The binder covers a surface of the DsrE family protein from a Deltaproteobacteria bacterium where helices, strands and a short glycine-containing loop come together. Much of this surface is greasy, with alanine, proline, isoleucine and valine side chains. Tryptophans sit towards one side, and exposed backbone and a few polar or charged groups lie among them. The binder is a nanobody, a single antibody domain that reaches its target mainly through three loops, CDR1, CDR2 and CDR3. Structures and binding outcomes alike are computed here, not measured in the laboratory.

Target sequence: MAKIVVIISHGSNSDKSSIAMTIANAAKSGGHEVAVFLTSDAVYLAKHGYADSSVYRPFKGLEELVNSYLEAKGTMWACAPCVIHRGLKNEDMLEGVVVTGAGSLLEWIAAGAQTVCY
Starting binder sequence: QVQLVESGGGLVQPGGRLRLSCAASGFTSSGFYGQWYRQSPGTERELVAAITDDGSLTDYGDSVKGRFTISRDNAKTTVYLEMNSLKPEDTATYYCSANGPYGPYWGRGTQVTVSS

This is the structural model for those sequences.
């Protein structure tokens, strides 16, 4: 069992966000301790409706990947400066998303978390 | 072990000023995403103001923008809310919030009453 942070910087117009969420779901299913840290344009993944039309075959649709992760009680952070810079409000966010910053990431790293970046 | 303690609430006349403080302890880092919420009886909590861990960016609810100012002093691990031009509709319990890795920590709240 590992402690893993998946750092995502791409929005729905890149297959990287779909790859990252696929890994996050697989790690969660494998019984690992997982956090997804959304940075830059990836904070939009946490917004209601944003990912609903994004599909990069053979990956599952991005909305499905995000919802599956959150329904499995996956930890998901949205970078606070990134959220504020883009005008996103708390009511825009999917249920379970935590707006936070470097402190949460560094707390996990200090506890031995390995990082995977997209 | 994380604790948030609000202070500075009270009764004030319309047009008055108050300064709320939120003293934080038990965090493992020097900064945190700080927030002020408020709630009147029979309503949902609403965001009043937010500030990034280093203080570089702030955000405000539409009803308080231009009247309220959020700030922080990381040497004291404290977040402030300066409230000016207070109106009766600002009457509420004000809650400090700070987000950790698994969600927000909350203070117990401080009452602000704006009444002539």
């Amino acid at each position: 069992m590992a402690k893993i942070v998946v750092i995502i910087s791409h929005g729905s117009n890149s297959d990287k966000s779909s790859i990252a969420m696929t890994i996050a779901n697989a790690a969660k299913s494998g019984g690992h301790e997982v956090a997804v840290f959304l940075t830059s344009d990836a904070v939009y993944l946490a917004k209601h409706g944003y990912a609903d039309s994004s599909v990069y075959r053979p990956f599952k649709g991005l909305e499905e990947l995000v919802n599956s992760y959150l329904e499995a009680k996956g930890t998901m952070w949205a970078c606070a400066p990134c959220v504020i810079h883009r005008g996103l409000k708390n009511e825009d966010m999917l249920e379970g998303v935590v707006v936070t910053g470097a402190g949460s990431l560094l707390e996990w790293i200090a506890a031995g978390a390995q990082t995977v970046c997209y | 072990q994380v604790q948030l303690v609000e202070s500075g609430g009270g009764l004030v006349q319309p047009g008055g000023r108050l300064r709320l403080s939120c003293a934080a302890s038990g965090f493992t880092s020097s900064g945190f995403y700080g927030q002020w919420y408020r709630q009147s009886p029979g309503t949902e909590r609403e965001l009043v103001a937010a500030i990034t861990d280093d203080g570089s960016l702030t955000d405000y609810g539409d009803s308080v923008k231009g009247r309220f100012t959020i700030s922080r002093d990381n040497a004291k691990t404290t977040v402030y809310l300066e409230m000016n031009s207070l109106k009766p509709e600002d009457t509420a319990t004000y809650y400090c919030s700070a987000n950790g890795p698994y969600g927000p920590y909350w203070g117990r709240g401080t009452q602000v009453t704006v009444s002539s």

Residues are numbered sequentially along each chain, not by an antibody scheme. In the starting model, CDR1 places Tyr33 against the target's Ala80 and Val99, while Gln35 hydrogen-bonds to Asn90, as does the framework residue Tyr37. In CDR2, Thr52 rests on Pro81, Leu57 covers Pro81 and Ile84, and Asp59 contacts Ile84 and forms a salt bridge with Lys89. In CDR3, Asn99 sits on Val98 and Val99 and hydrogen-bonds to the backbone of Val99. Pro101 contacts Trp77, Ser104 and Glu107, with a backbone hydrogen bond to Trp77, and Tyr102 both stacks against and hydrogen-bonds to Trp108. Each step tests one mutation on the parent sequence, which changes only when a mutation is predicted to bind better.

The first step is Tyr33Arg, in CDR1. In the parent sequence, the tyrosine lies against the target's Ala80 and Val99. The mutation is predicted to be harmful, and the starting design remains the parent. The model does not settle on a reliable placement for the arginine, so its contacts cannot be read. A likely reason is that a charged side chain gains little from two small, greasy neighbours.

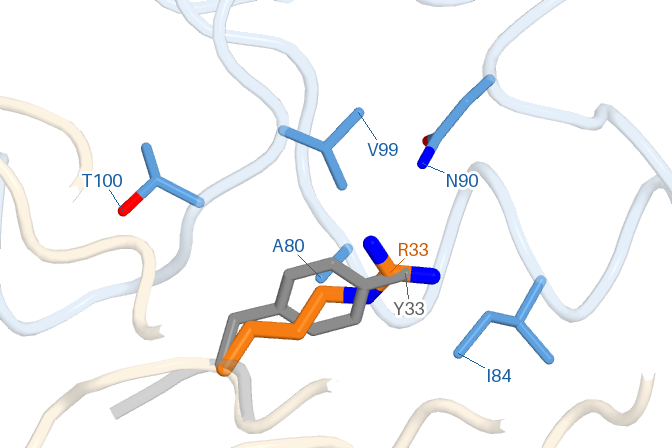
Tyr33Arg laid onto the earlier design's pose, with the old side chain in gray, the new one in orange and target residues Ala80, Ile84, Asn90, Val99 and Thr100 in blue. Only one of the repeated predictions is pictured each time, with dashes for its possible hydrogen bonds; the text follows the consensus of the predictions, so the two can differ.

The next step is Asn99Asp, in CDR3. The asparagine touches the target's Val98 and Val99, and its side chain hydrogen-bonds to the backbone of Val99. Predicted binding is strongly reduced, and the aspartate is not kept. Its position is not modelled with confidence. The two side chains are close in size, so the added negative charge, set beside two valines, is the probable problem.

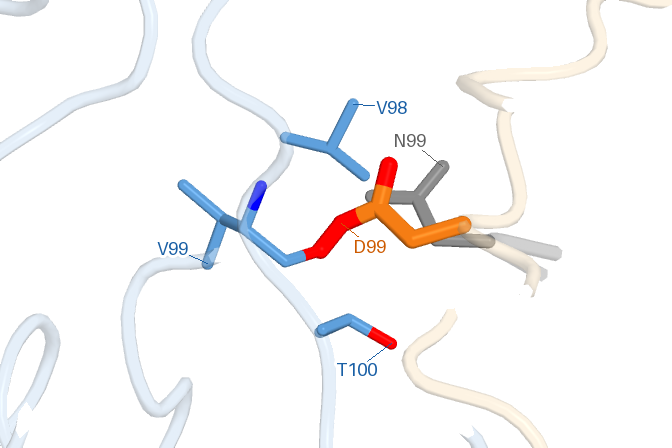
Close-up of Asn99Asp with target residues Val98, Val99 and Thr100.

Thr52Val follows, in CDR2, where the threonine rests on the target's Pro81. Predicted affinity rises, and Val52 becomes part of the parent sequence. The valine contacts Ala80 as well as Pro81. It is about as large as threonine but lacks the hydroxyl group, which presumably suits this nonpolar patch better.

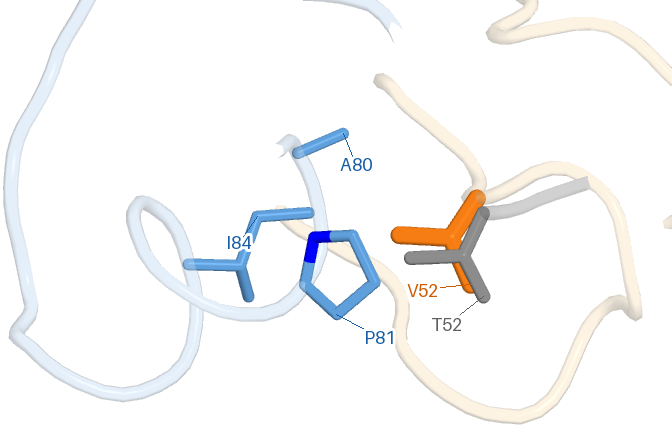
Close-up of Thr52Val with target residues Ala80, Pro81 and Ile84.

The following step returns to CDR1 with Tyr33Leu, replacing the tyrosine that lies on the target's Ala80 and Val99. The mutation is predicted to be damaging, so Tyr33 stays. No trustworthy position emerges for the leucine. Because leucine is itself greasy, the loss suggests that the site calls for more than a nonpolar side chain, and that the broad aromatic ring of tyrosine matters.

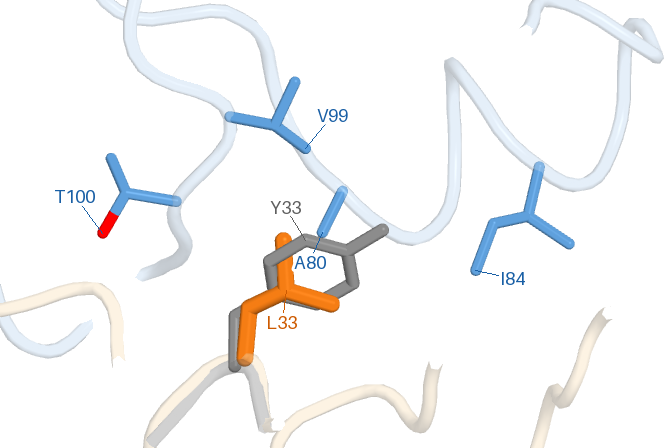
Tyr33Leu laid onto the earlier design's pose, with target residues Ala80, Ile84, Val99 and Thr100.

Ser29Arg also lies in CDR1. The serine it replaces makes only marginal contact with the target's Gly103. Predicted binding is reduced, and the parent sequence is unchanged. The arginine has no dependable modelled position, so the contacts do not explain the loss. A long, charged side chain may simply be hard to accommodate where a small one sat.

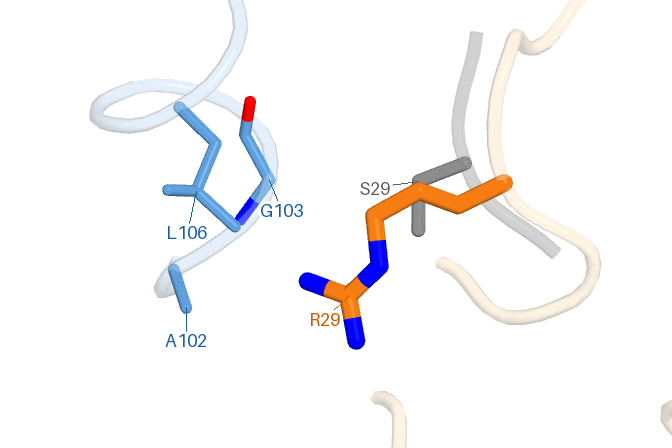
Ser29Arg laid onto the earlier design's pose, with target residues Ala102, Gly103 and Leu106.

In CDR2, the next mutation is Leu57Phe. The leucine covers the target's Pro81 and Ile84. The change is predicted to be severely damaging, and Leu57 is retained. The model gives no clear placement for the phenylalanine. Both side chains are nonpolar, so size is the likelier difficulty, with the larger ring fitting poorly here.

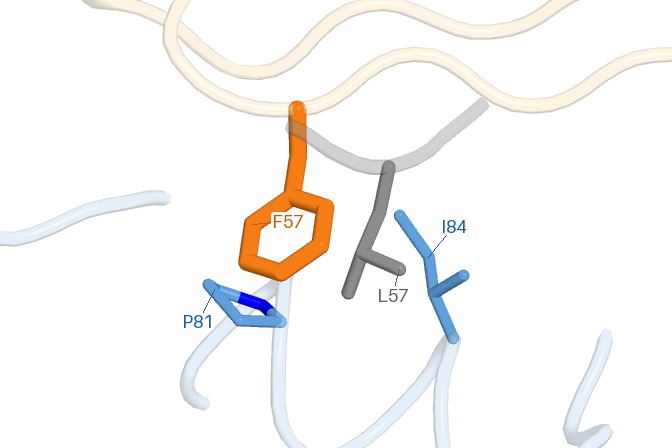
Close-up of Leu57Phe with target residues Pro81 and Ile84.

Gly31Leu places a side chain in CDR1 where the parent has none. The glycine makes no lasting contact with the target. The mutation is predicted to be advantageous, and Leu31 joins Val52 in the parent sequence. The leucine now rests on the target's Gly103. Elsewhere in CDR2, Asp53 gains a hydrogen bond to the backbone of Ala102, and Asp59 gains contact with Ile84. The added nonpolar surface probably contributes, though the shifts in CDR2 may contribute too.

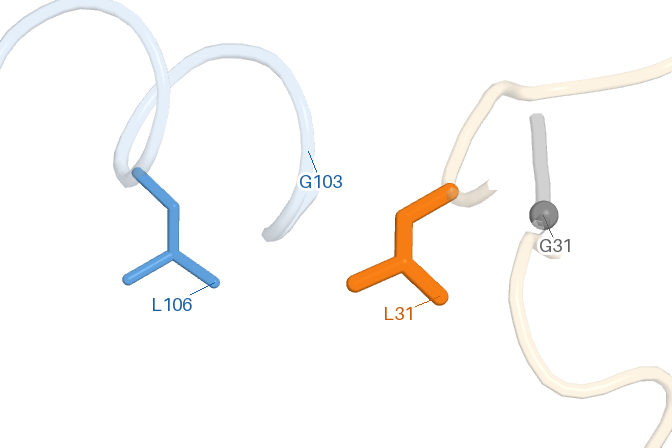
Close-up of Gly31Leu with target residues Gly103 and Leu106.

Tyr102Arg tests the end of CDR3, where the tyrosine stacks against the target's Trp108 and hydrogen-bonds to it. The mutation is predicted to be harmful, and the tyrosine is kept. The arginine holds no steady contact with the target, so both links to Trp108 disappear. An aromatic partner appears to suit this tryptophan better than a flexible, charged one.

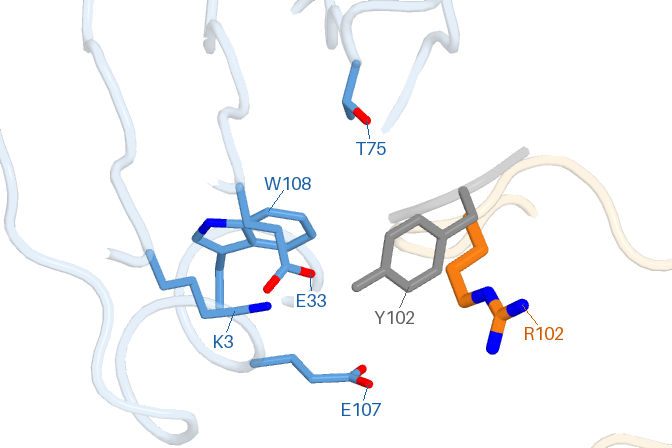
Close-up of Tyr102Arg with target residues Lys3, Glu33, Thr75, Glu107 and Trp108.

Position 57 is tested again with Leu57Val. As before, the leucine touches the target's Pro81 and Ile84. This time predicted affinity rises, and the parent sequence now carries Leu31, Val52 and Val57. The valine keeps Ile84 but gives up Pro81. Asp53 gains contact with Gly101 while losing its hydrogen bond to the backbone of Ala102, and Gln35 loses its bond to Asn90. With fewer contacts at the mutated position itself, the gain is not fully explained. A smaller nonpolar side chain may let CDR2 sit better.

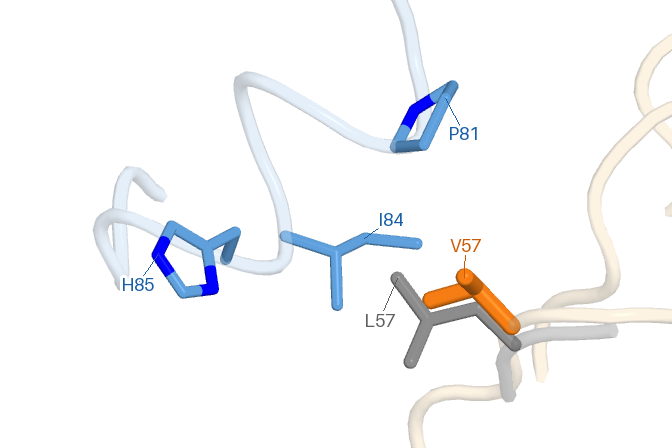
Close-up of Leu57Val with target residues Pro81, Ile84 and His85.

The next step is Asp53Asn, also in CDR2. The aspartate touches the target's Gly101, and its side chain hydrogen-bonds to the backbone of Gly103. Predicted binding falls sharply, and Asp53 remains. No confident arrangement is found for the asparagine. Since the two residues are almost the same size and both are polar, the loss points to the negative charge as the feature that matters.

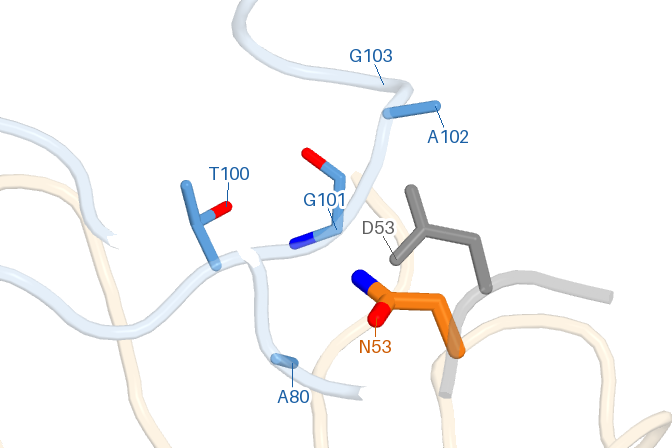
Close-up of Asp53Asn with target residues Ala80, Thr100, Gly101, Ala102 and Gly103.

Gly100Gln turns to the middle of CDR3. The glycine comes only fleetingly near the target's Val98, Thr100 and Ser104. The mutation is predicted to be highly damaging, and the parent sequence stands. The glutamine cannot be placed reliably. The most economical reading is that a side chain of this size has no room here.

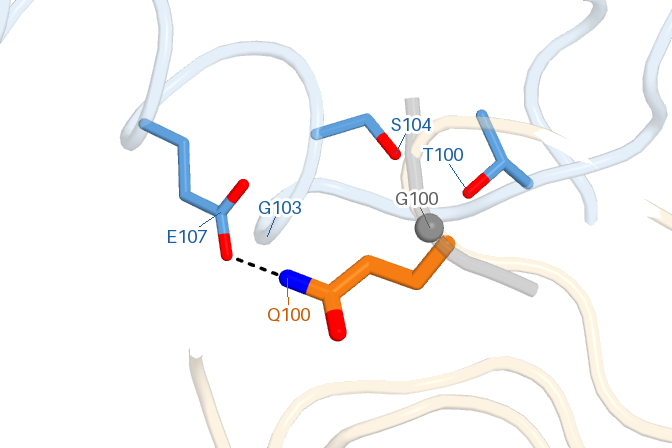
Close-up of Gly100Gln with target residues Thr100, Gly103, Ser104 and Glu107.

Tyr102Met again replaces the tyrosine that stacks on and hydrogen-bonds to the target's Trp108. Predicted affinity falls, and Tyr102 is kept. The methionine makes only glancing contact with Thr75, Val98 and Trp108. Asp53 also exchanges its contact with Gly101 for a hydrogen bond to the backbone of Ala102. Methionine is nonpolar but has neither a ring nor a hydroxyl group, which probably leaves it a weaker partner for the tryptophan.

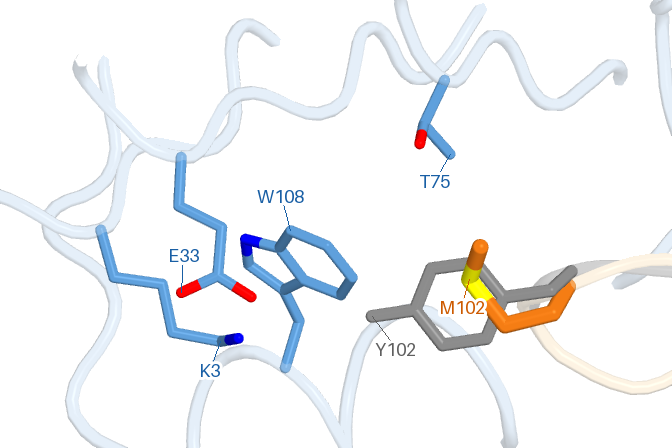
Close-up of Tyr102Met with target residues Lys3, Glu33, Thr75 and Trp108.

Leu31Tyr revisits CDR1, where the parent's leucine rests on the target's Gly103. The mutation is predicted to be very harmful, and Leu31 stays. The tyrosine only grazes Gly103. Meanwhile Gln35 gains a hydrogen bond to Asn90, and Asp53 gains one to the backbone of Ala102, yet neither rescues the prediction. The larger, more polar side chain seems to settle less well than leucine.

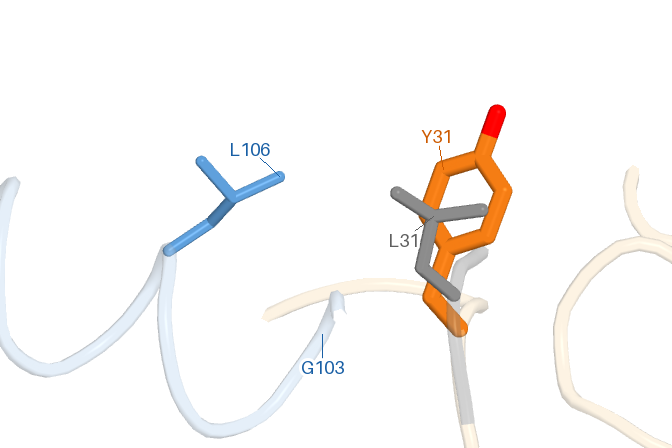
Close-up of Leu31Tyr with target residues Gly103 and Leu106.

Thr28Ala, near the start of CDR1, replaces a threonine that has only slight contact with the target's Glu107. Predicted binding is essentially unchanged, and the parent sequence keeps its threonine. The alanine sits somewhat more firmly against Glu107, but so small a side chain probably has little to offer a charged residue.

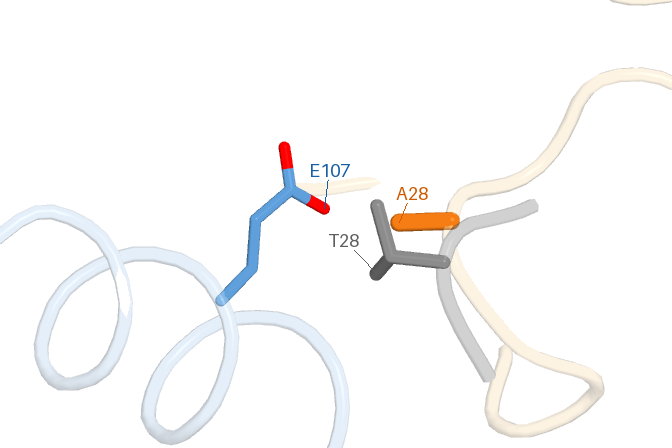
Close-up of Thr28Ala with target residue Glu107.

Pro101Phe changes a CDR3 residue that contacts the target's Trp77, Ser104 and Glu107 and makes a backbone hydrogen bond to Trp77. The mutation is predicted to be damaging, and the proline is retained. Phenylalanine keeps all of these contacts, reaches Trp108 and adds a backbone hydrogen bond to Ser104. Gly100 also gains backbone hydrogen bonds to Thr100 and Ser104. However, Tyr102 loses both its stacking on Trp108 and its hydrogen bond there, while Asp53 trades contact with Gly101 for a bond to the backbone of Ala102. The larger ring probably gains its contacts at the expense of Tyr102.

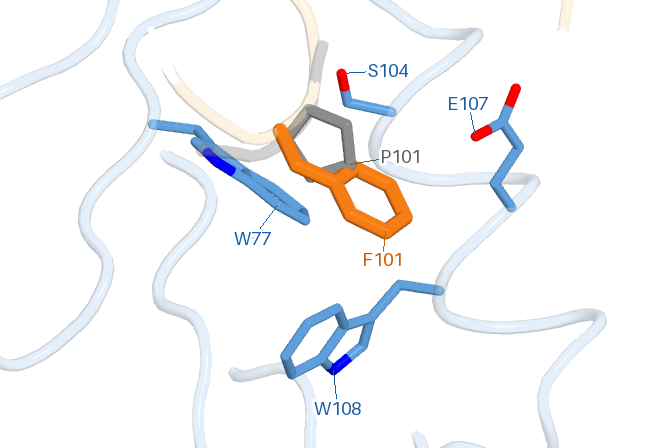
Close-up of Pro101Phe with target residues Trp77, Ser104, Glu107 and Trp108.

Tyr102Phe removes only the hydroxyl group from the tyrosine that stacks on and hydrogen-bonds to the target's Trp108. It is predicted to be harmful, so the tyrosine stays once more. The phenylalanine still stacks on Trp108, but the hydrogen bond is gone. New contacts from Tyr33 to Ile84 and from Asp53 to the backbone of Ala102 do not make up the difference. The lost bond is the likeliest reason.

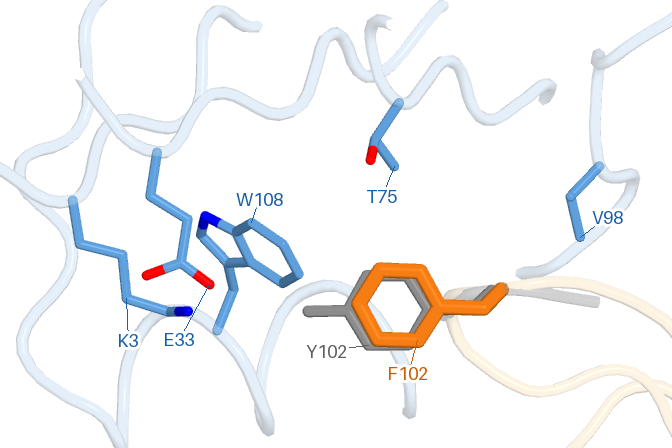
Close-up of Tyr102Phe with target residues Lys3, Glu33, Thr75, Val98 and Trp108.

Asn99Val comes next. In the current parent, the asparagine touches the target's Val98, and its side chain hydrogen-bonds to the backbone of Val99. Predicted binding is reduced, and Asn99 is kept. The binder's new valine shifts to the target's Thr100, touching it and forming a backbone hydrogen bond. Tyr33 also reaches Thr100, and the backbone of Gly100 bonds to Ser104. In exchange, Val52 loses Ala80, Pro101 loses its backbone bond to Trp77, and Tyr102 loses its hydrogen bond to Trp108. Valine cannot replace the asparagine's side-chain hydrogen bond, which probably helps to hold the loop in register.

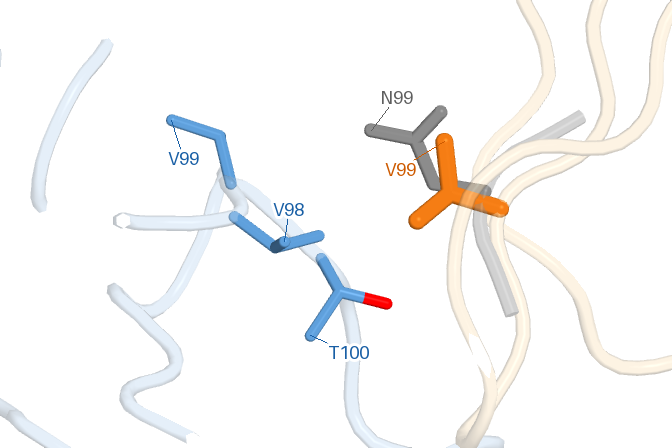
Close-up of Asn99Val with target residues Val98, Val99 and Thr100.

Asn99Phe replaces the same asparagine, with its contact to the target's Val98 and its bond to the backbone of Val99. The mutation is predicted to be profoundly damaging, and the parent sequence does not change. The phenylalanine has no position that the model supports with confidence. It is much larger than asparagine and cannot make the same side-chain hydrogen bond, so both differences may count against it.

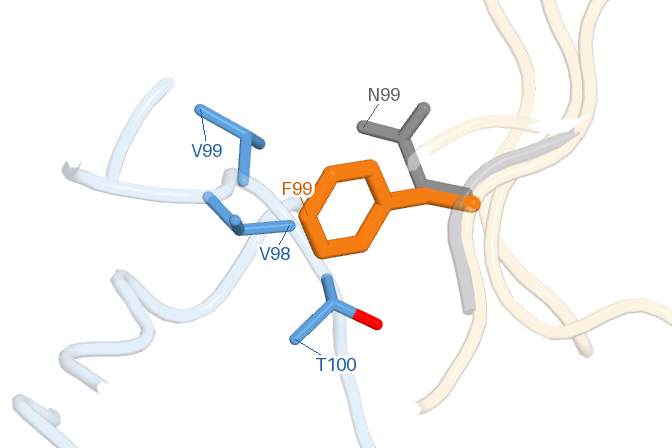
Asn99Phe laid onto the earlier design's pose, with target residues Val98, Val99 and Thr100.

Gly100Tyr tests the middle of CDR3 again, where the glycine only brushes the target's Val98, Thr100 and Ser104. Predicted affinity drops steeply, and Gly100 is retained. On its own, the tyrosine looks well engaged, touching Gly103, Ser104 and Glu107 and hydrogen-bonding to Glu107 and to the backbone of Gly103. Gln35 also regains its bond to Asn90. Yet Asp53 loses both Gly101 and the backbone of Gly103, and Pro101 loses its contact with Trp77. The bulky side chain apparently displaces neighbours that matter more.

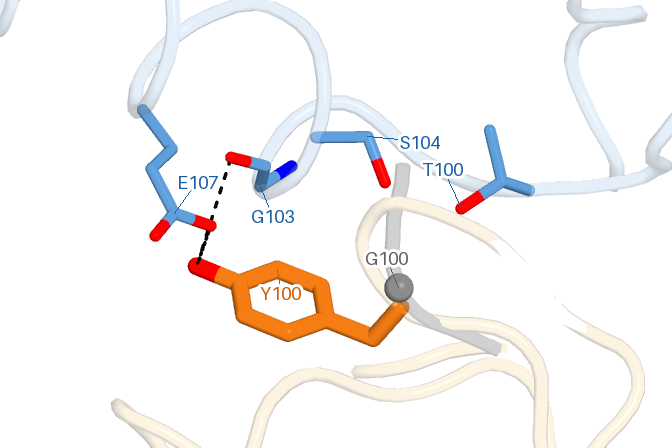
Close-up of Gly100Tyr with target residues Thr100, Gly103, Ser104 and Glu107.

The best design overall is therefore the parent sequence carrying Gly31Leu, Thr52Val and Leu57Val, and its predicted binding is far better than that of the starting design. Confidence in its modelled interface is moderate.

Final binder sequence: QVQLVESGGGLVQPGGRLRLSCAASGFTSSLFYGQWYRQSPGTERELVAAIVDDGSVTDYGDSVKGRFTISRDNAKTTVYLEMNSLKPEDTATYYCSANGPYGPYWGRGTQVTVSS

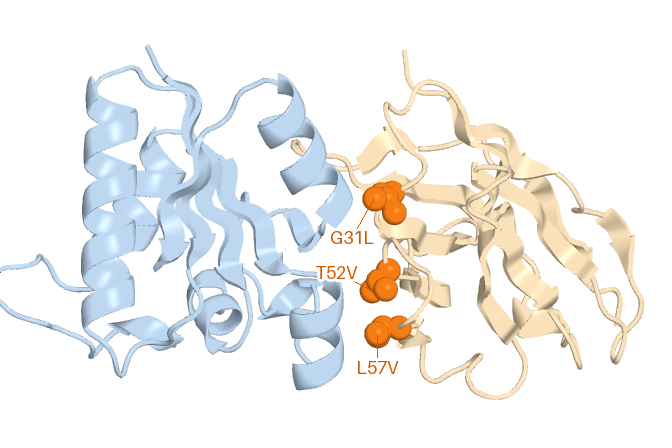
The whole final complex, with the target in pale blue, the binder in pale orange and the side chains that differ from the starting design shown as orange spheres.

Taken together, the predictions favor a binder that matches each part of this surface with a different kind of side chain. Against the target's Ala80, Pro81 and Ile84, CDR2 does best with compact, nonpolar residues: valine at position 52, and valine rather than leucine or phenylalanine at position 57. Leucine at position 31 suits Gly103 better than either glycine or tyrosine. Tyr33 is worth keeping over Ala80 and Val99, since neither a charged nor a smaller greasy replacement serves as well.

The polar positions are more exacting. Asp53, facing the backbone around Gly101 to Gly103, appears to need its negative charge, although only asparagine is tested there. Asn99 should remain a neutral residue able to hydrogen-bond through its side chain, as aspartate, valine and phenylalanine all fare worse. Tyr102 seems to need both its ring and its hydroxyl group to satisfy Trp108. Next to it, Pro101 is preferred to phenylalanine, and Gly100 is best left without a side chain, given the heavy predicted cost of both glutamine and tyrosine.

What to avoid is bulk in the tight places, charge against the greasy patch, and any new contact that costs an established one. Several losing mutations gain contacts, so a longer list of them is no guarantee of better predicted binding. Some questions stay open: Tyr37 and Asp59 make contacts in the final model but are never mutated, and the poorly placed variants show what the predictions disfavor more clearly than why.